A lone tryptophan, the only one in the target, sat at one edge of the binding site on this TIGR04076 family protein from Bacillota. The rest of the site comprised a helical surface and nearby loops.

Target sequence: METEKCYDVKITILKKLKVEDIHKDYAKDNIPVICAKGQEGDEYISKNCEMPDKFCAGAWEGLKSKVALLASGGNSPYVKQDGTAIHSCNDGLHPVIYKLERIEA

Starting minibinder, 81 residues: SRRRRRIKRDLRRALRILRRAGADSGFYADQGDVARRVERSPERVAYALVRLFAQGDVLASVSPATRRRIRRLIRRLRARL

Everything said here about binding, structures and outcomes alike, was computed rather than measured. Replacements were always made in the binder, and the partners that binder residues touched belong to the target.

## Mutant 1

Ser41His + Tyr47Phe + Val58Ser + Ser63Asp changed three loop residues without steady contacts, along with Tyr47, which lay against target Lys5, Cys6 and Asn48. Predicted binding improved, making this the current lead. Phe47 kept Cys6 and Asn48, so the hydroxyl seemed dispensable, although the contacts did not explain the gain.

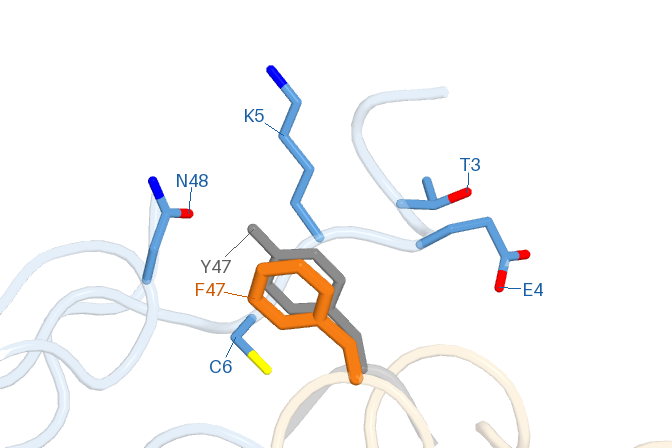
Tyr47Phe near target Lys5, Cys6 and Asn48, with the old side chain gray, the new one orange and target residues blue. Dashes in these pictures mark polar contacts in a single prediction; the description keeps to bonds found in a majority of the models.

## Mutant 2

Arg44Asn + Gly56Arg replaced an arginine hydrogen-bonded to target Tyr7 and the Lys5 backbone, and a glycine whose backbone bonded to Lys64. Computed binding went down sharply. Both new residues only grazed the target, and asparagine was probably too short to stand in for arginine.

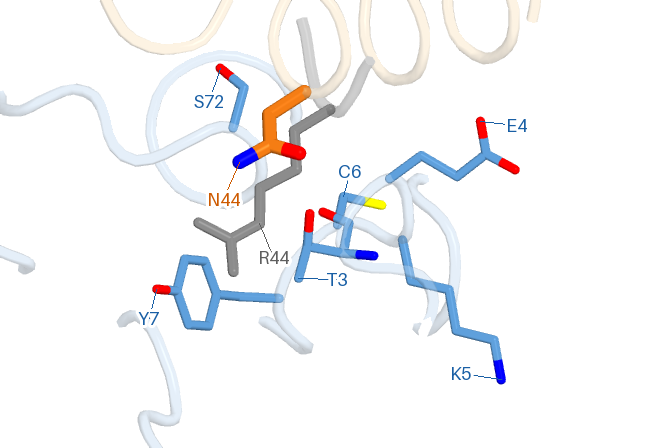
Arg44Asn beside target Lys5, Tyr7 and Ser72.

## Mutant 3

Phe27Ile + Arg37Gln + Phe47Tyr + Leu52Ile came next. Phe27 had touched target Ala68 and Leu69, Leu52 had met Lys64 and Ser65, and Arg37 had hydrogen-bonded to Ser72 while lying along Gly73 and Gly74. Predicted binding was reduced. Gln37 bonded to the Gly73 backbone instead, and binder Arg44 lost its hydrogen bonds, perhaps outweighing new contacts around target Ser65.

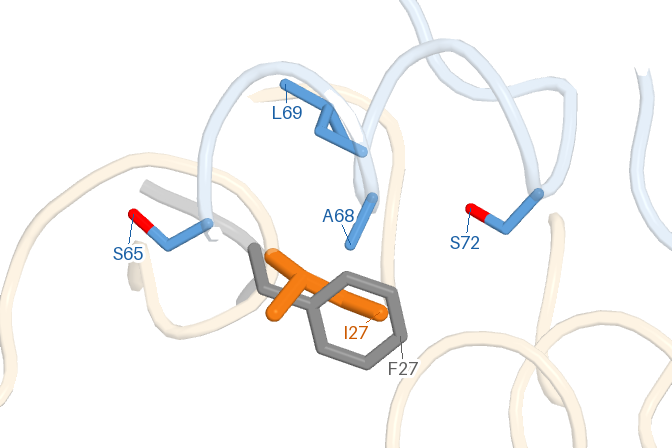
Phe27Ile beside target Ser65, Ala68 and Leu69.

## Mutant 4

Arg37Phe + Phe47Asp + Gln55Glu + Ser61Ala altered the partners of target Ser72 and Cys6, and also Gln55, which hydrogen-bonded to Trp60 and the Cys49 backbone. Predicted binding fell steeply, and no reliable binding arrangement emerged. Lost hydrogen bonds or the cost of burying new acids may have contributed.

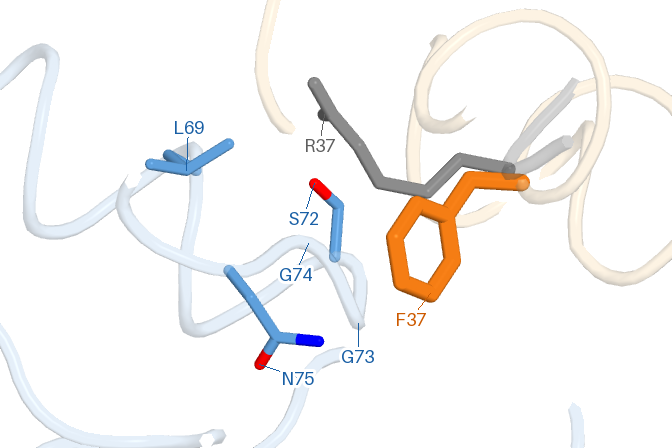
Arg37Phe, laid onto the earlier design's pose, near target Ser72, Gly73 and Gly74.

## Mutant 5

Arg37Asp + Arg44Lys exchanged both arginines that touched target Ser72. The result was a large reduction in computed binding. Asp37 bonded only to the Gly74 backbone, while Lys44 touched Tyr7 and Ser72 without hydrogen bonds. Lysine kept the charge, but apparently could not copy the bonding of arginine's broad guanidinium group.

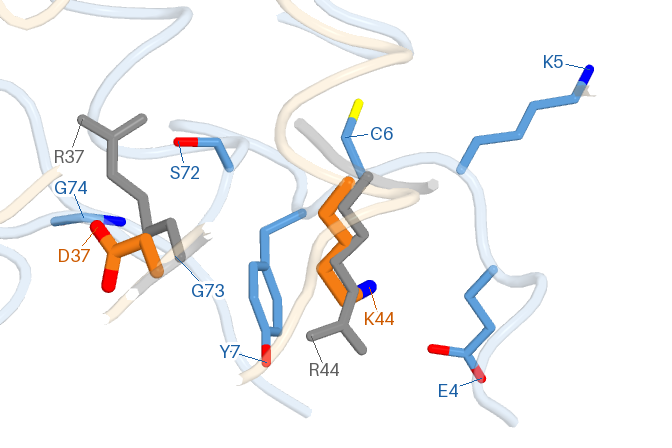
Arg44Lys and Arg37Asp among target Lys5, Tyr7, Ser72 and Gly74.

## Mutant 6

Arg37Leu + Phe47Leu put leucines where the binder had met target Ser72 to Gly74, and Cys6 and Asn48. Computed binding went down. Leu37 retained only Gly73 and Leu47 only Cys6, suggesting that each covered too little surface.

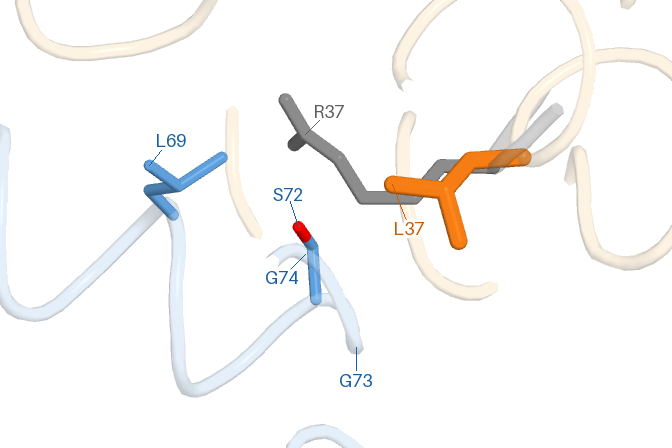
Arg37Leu facing target Ser72, Gly73 and Gly74.

## Mutant 7

Phe27Tyr + Arg37Leu + Phe47Ile + Gln55Lys changed residues touching target Leu69, Ser72, Cys6 and Trp60, respectively. Predicted binding was reduced, and the binder shifted. Tyr27 now lay on Ser65 and Lys66, and Lys55 merely brushed Lys64. Hydrogen bonds lost at binder positions 37, 44 and 55 were a plausible cause.

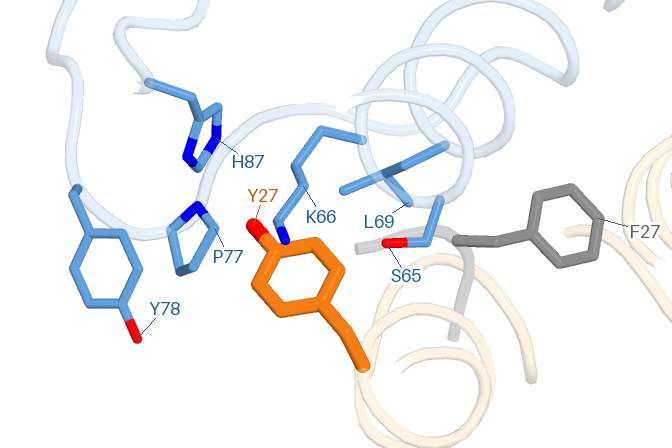
Phe27Tyr near target Ser65, Lys66 and Leu69, with the old binder laid onto the new pose.

## Mutant 8

In Arg51Lys + Asp57Ser, the old arginine had formed a salt bridge with target Glu50 and bonded to the Asn48 backbone, while the aspartate had no steady partner. Computed binding went up, and both replacements joined the current lead. Lys51 kept the salt bridge without the backbone bond, so charge was probably the more useful feature. Either replacement could have supplied the gain.

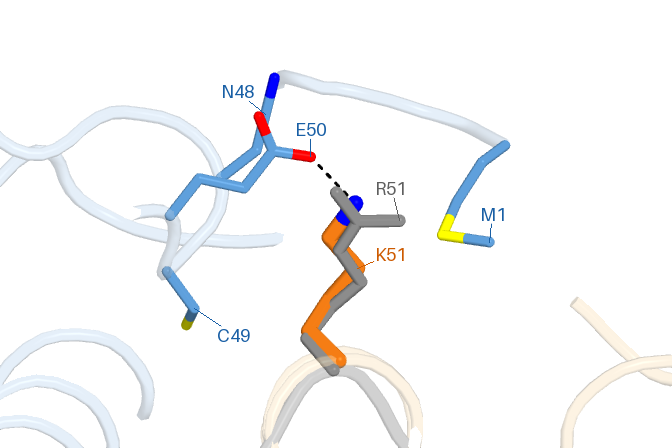
Arg51Lys beside target Asn48, Cys49 and Glu50.

## Mutant 9

Ala23Val + Gly26Ala + Val34Ala + Phe47Tyr changed three residues with little or no target contact, plus the ring on Cys6 and Asn48. Predicted binding was essentially unchanged, so the current lead stayed. Tyr47 kept both partners and Ala26 reached Lys66. Either aromatic ring seemed acceptable at position 47.

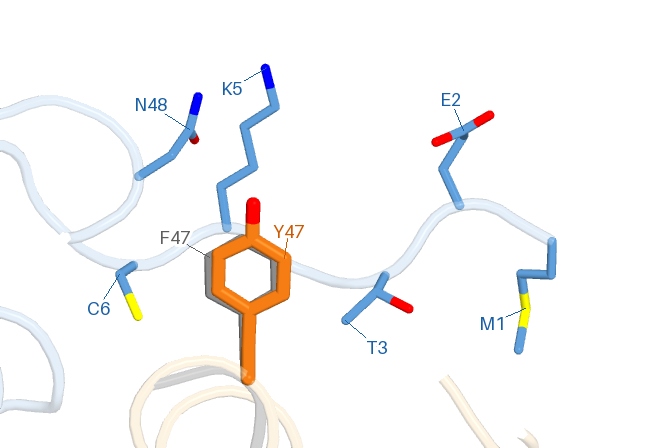
Phe47Tyr beside target Cys6 and Asn48.

## Mutant 10

Ala29Glu + Arg69Glu replaced two residues with no steady hold on the target. Predicted binding improved, and this became the current lead. Glu29 lay against target Tyr78 and hydrogen-bonded to it, while binder Glu69 made no lasting contact. The new bond might have helped, as might the binder's lower positive charge.

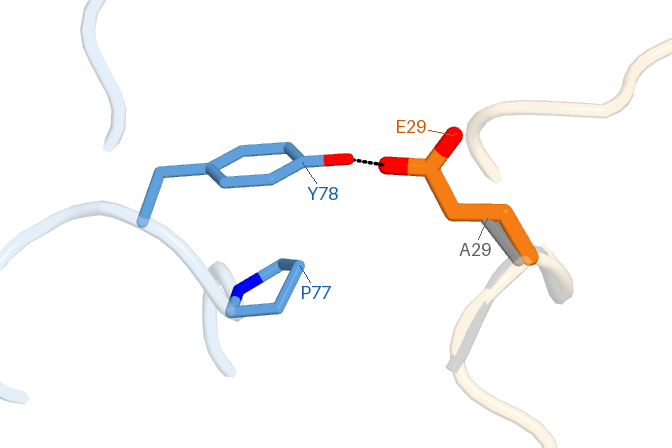
Ala29Glu near target Pro77 and Tyr78.

## Mutant 11

Gly26Leu + Glu29Leu + Asp30Val + Gln55Tyr changed partners of target Ser65, Tyr78, Pro77 and Trp60, in that order. Computed binding dropped greatly, and the binder moved. Tyr55 kept only its backbone bond to Lys64, and binder Phe27 left Ala68 and Leu69. The more hydrophobic residues probably could not sustain the polar contacts that positioned the binder.

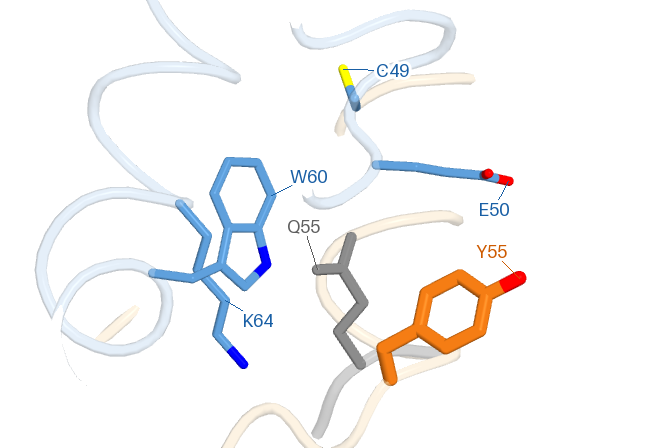
Gln55Tyr beside target Cys49, Trp60 and Lys64.

## Mutant 12

Glu43Ala + Arg44Lys + Phe47Val + Ala48Met altered the helix facing target Glu4 to Tyr7. Ala48 had just skimmed Cys6, Cys49, Ala68 and Ser72. Predicted binding was greatly reduced, with no dependable placement of the binder. Methionine may have crowded a tight space, though the other changes could also have been responsible.

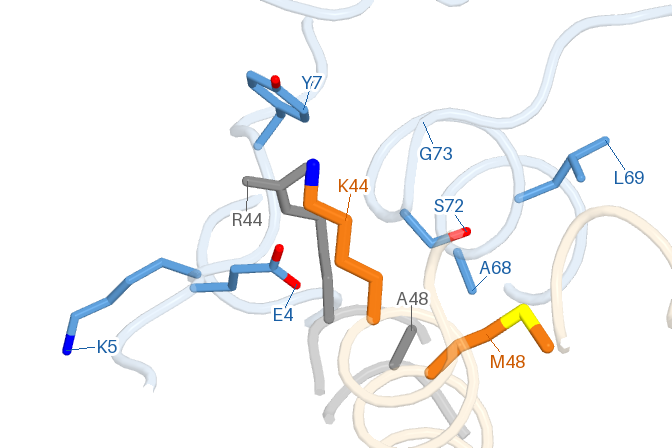
Arg44Lys and Ala48Met near target Lys5, Tyr7, Ala68 and Ser72.

## Mutant 13

Glu43Pro + Leu52Met replaced an acid close to the like-charged target Glu4 and a leucine resting on Lys64, Ser65 and Ala68. Computed binding went far down, leaving the complex uncertain. Proline may have disturbed the helix, or flexible methionine may have fitted less well than leucine.

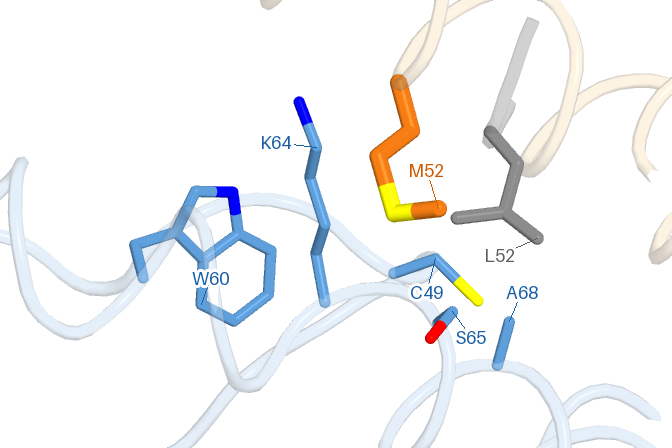
Leu52Met beside target Lys64, Ser65 and Ala68.

## Mutant 14

Arg37Lys + Ala48Leu changed the arginine spanning target Leu69 and Ser72 to Gly74, and the alanine near Cys6 and Cys49. A large reduction in predicted binding followed, without a trustworthy pose. Crowding at position 48 was again plausible, as was losing arginine's bond to Ser72.

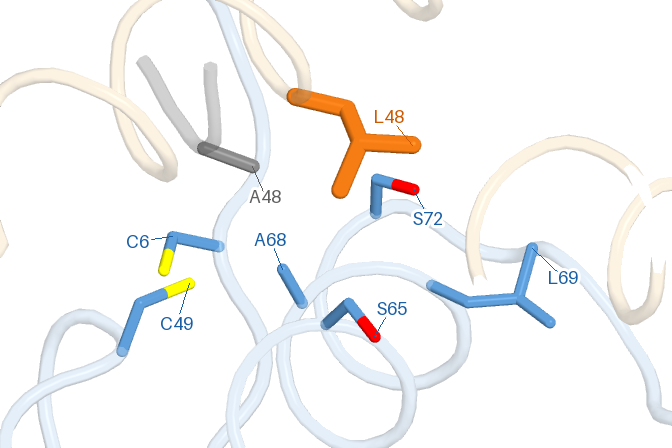
Ala48Leu among target Cys6, Cys49, Ala68 and Ser72.

## Mutant 15

Ala48Phe + Leu52Ile replaced two residues near target Ala68, one touching lightly and one closely. Predicted binding fell sharply. Phe48 reached Cys6, Cys49, Ala71 and Ser72, but binder Asp33 lost Gly74 and Asn75, and Ile52 lost Lys64. The ring may have gained local contact by wedging other parts of the interface apart.

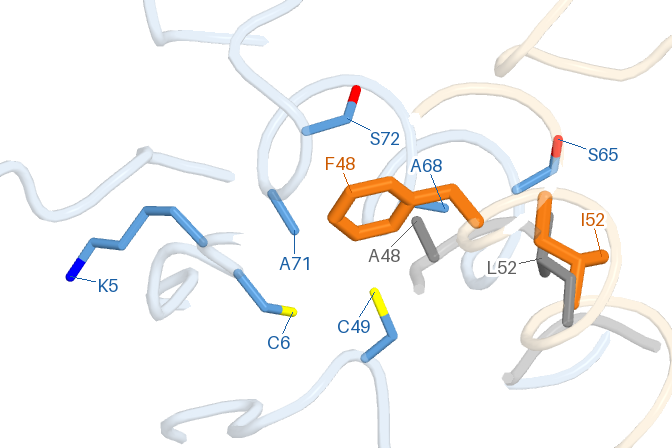
Ala48Phe and Leu52Ile facing target Cys6, Cys49, Ala68 and Ser72.

## Mutant 16

Arg37His + Lys51Ile exchanged the side chains bonded to target Ser72 and Glu50. Computed binding was much reduced. His37 held only Gly73, and Ile51 only Cys49. Shorter reach and the missing salt bridge offered likely explanations.

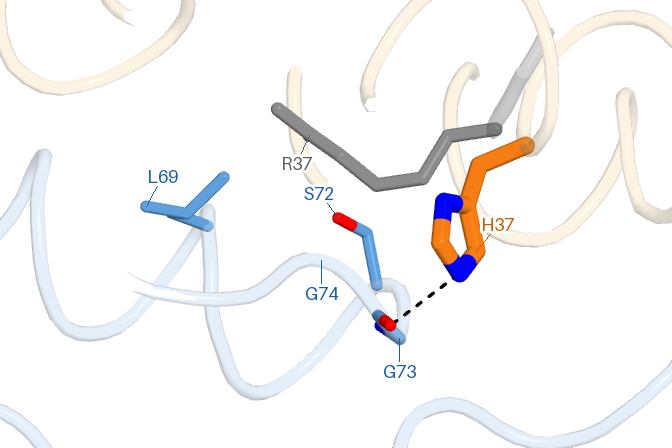
Arg37His beside target Leu69, Ser72 and Gly73.

## Mutant 17

Arg44Lys + Ala48Leu changed the arginine bonded to the target Lys5 backbone and the alanine skimming Ala68. Predicted binding went down steeply, and the binder could not be placed with confidence. Both replacements had appeared in earlier large losses, so weaker hydrogen bonding and crowding each remained possible causes.

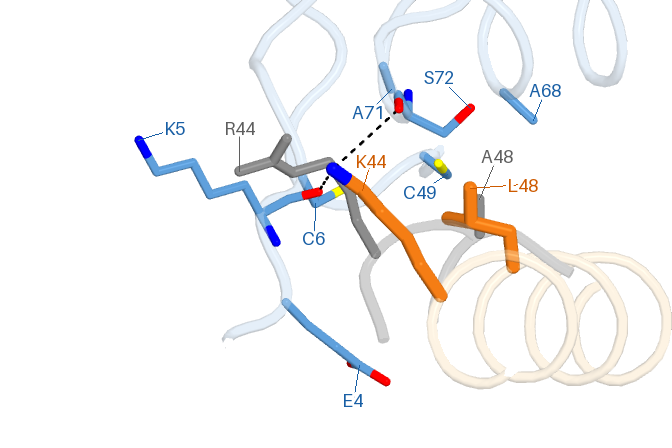
Arg44Lys and Ala48Leu near target Lys5, Cys6, Ala68 and Ser72.

## Mutant 18

Glu29Ala + Glu43Asp shortened the residues touching target Tyr78 and Glu4. Computed binding stayed about level, and the current lead was kept. Neither new residue had a steady partner. The Tyr78 bond therefore seemed inessential, unless relief of repulsion from Glu4 offset its loss.

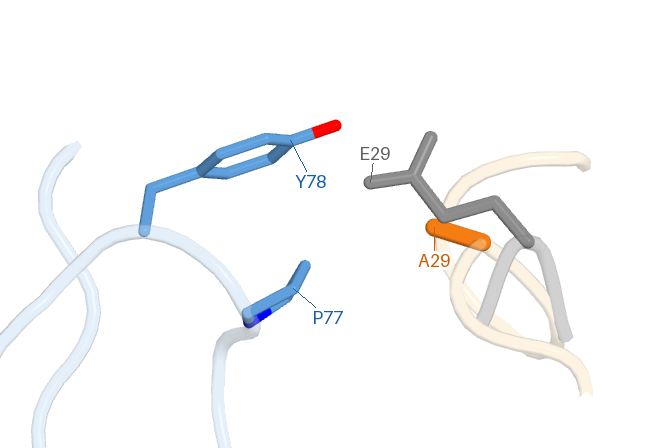
Glu29Ala near target Pro77 and Tyr78.

## Mutant 19

Gly26Asp + Asp30Gln + Asp33Glu + Glu43Gly altered partners of target Ser65, Pro77, Asn75 and Glu4, respectively. Predicted binding was greatly reduced. Gln30 bonded to the Asn75 backbone, but Glu33 scarcely met that loop, and Asp26 touched Lys66 without the old backbone bond to Ser65. The fit here probably depended on side-chain length, and glycine may also have loosened its helix.

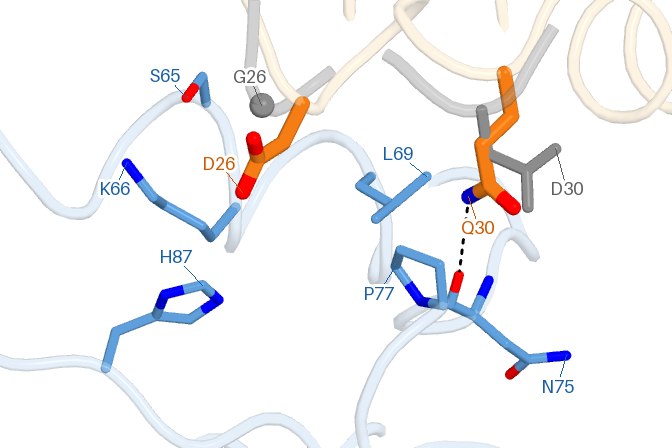
Gly26Asp and Asp30Gln near target Ser65, Lys66, Asn75 and Pro77.

## What the predictions favored

The best design was mutant 10, which carried Ala29Glu + Ser41His + Tyr47Phe + Arg51Lys + Asp57Ser + Val58Ser + Ser63Asp + Arg69Glu. Its predicted binding was greatly improved over the start, and its interface was modelled with confidence.

Final sequence: SRRRRRIKRDLRRALRILRRAGADSGFYEDQGDVARRVERHPERVAFALVKLFAQGSSLASVDPATRREIRRLIRRLRARL

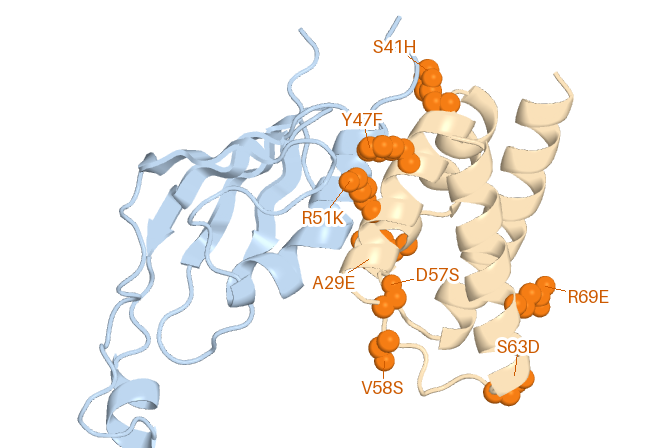
The final complex, with the target pale blue, the binder pale orange and side chains that differ from the start as orange spheres.

Because replacements always came in groups, the preferences of single positions remained inferences. Along the binder's main contact helix, the predictions favored arginine at 44 for the target Lys5 backbone and Tyr7, an aromatic ring at 47 for Cys6 and Asn48, and a small alanine at 48. Further along, they favored a positive residue at 51 for Glu50, leucine at 52 against the target helix, and glutamine at 55 to hydrogen-bond with Trp60 and the Cys49 backbone.

Elsewhere, the favored binder had a small residue at 26, Phe27 on target Ala68 and Leu69, Asp33 at the Asn75 backbone, and Arg37 stretched along Ser72 to Gly74. Position 29 tolerated glutamate or alanine, and position 43 either acid. The predictions argued most consistently against enlarging binder Ala48 or replacing Arg37, Arg44, Leu52 or Gln55: every mutant that did so had reduced computed binding, even when lysine preserved an arginine's charge.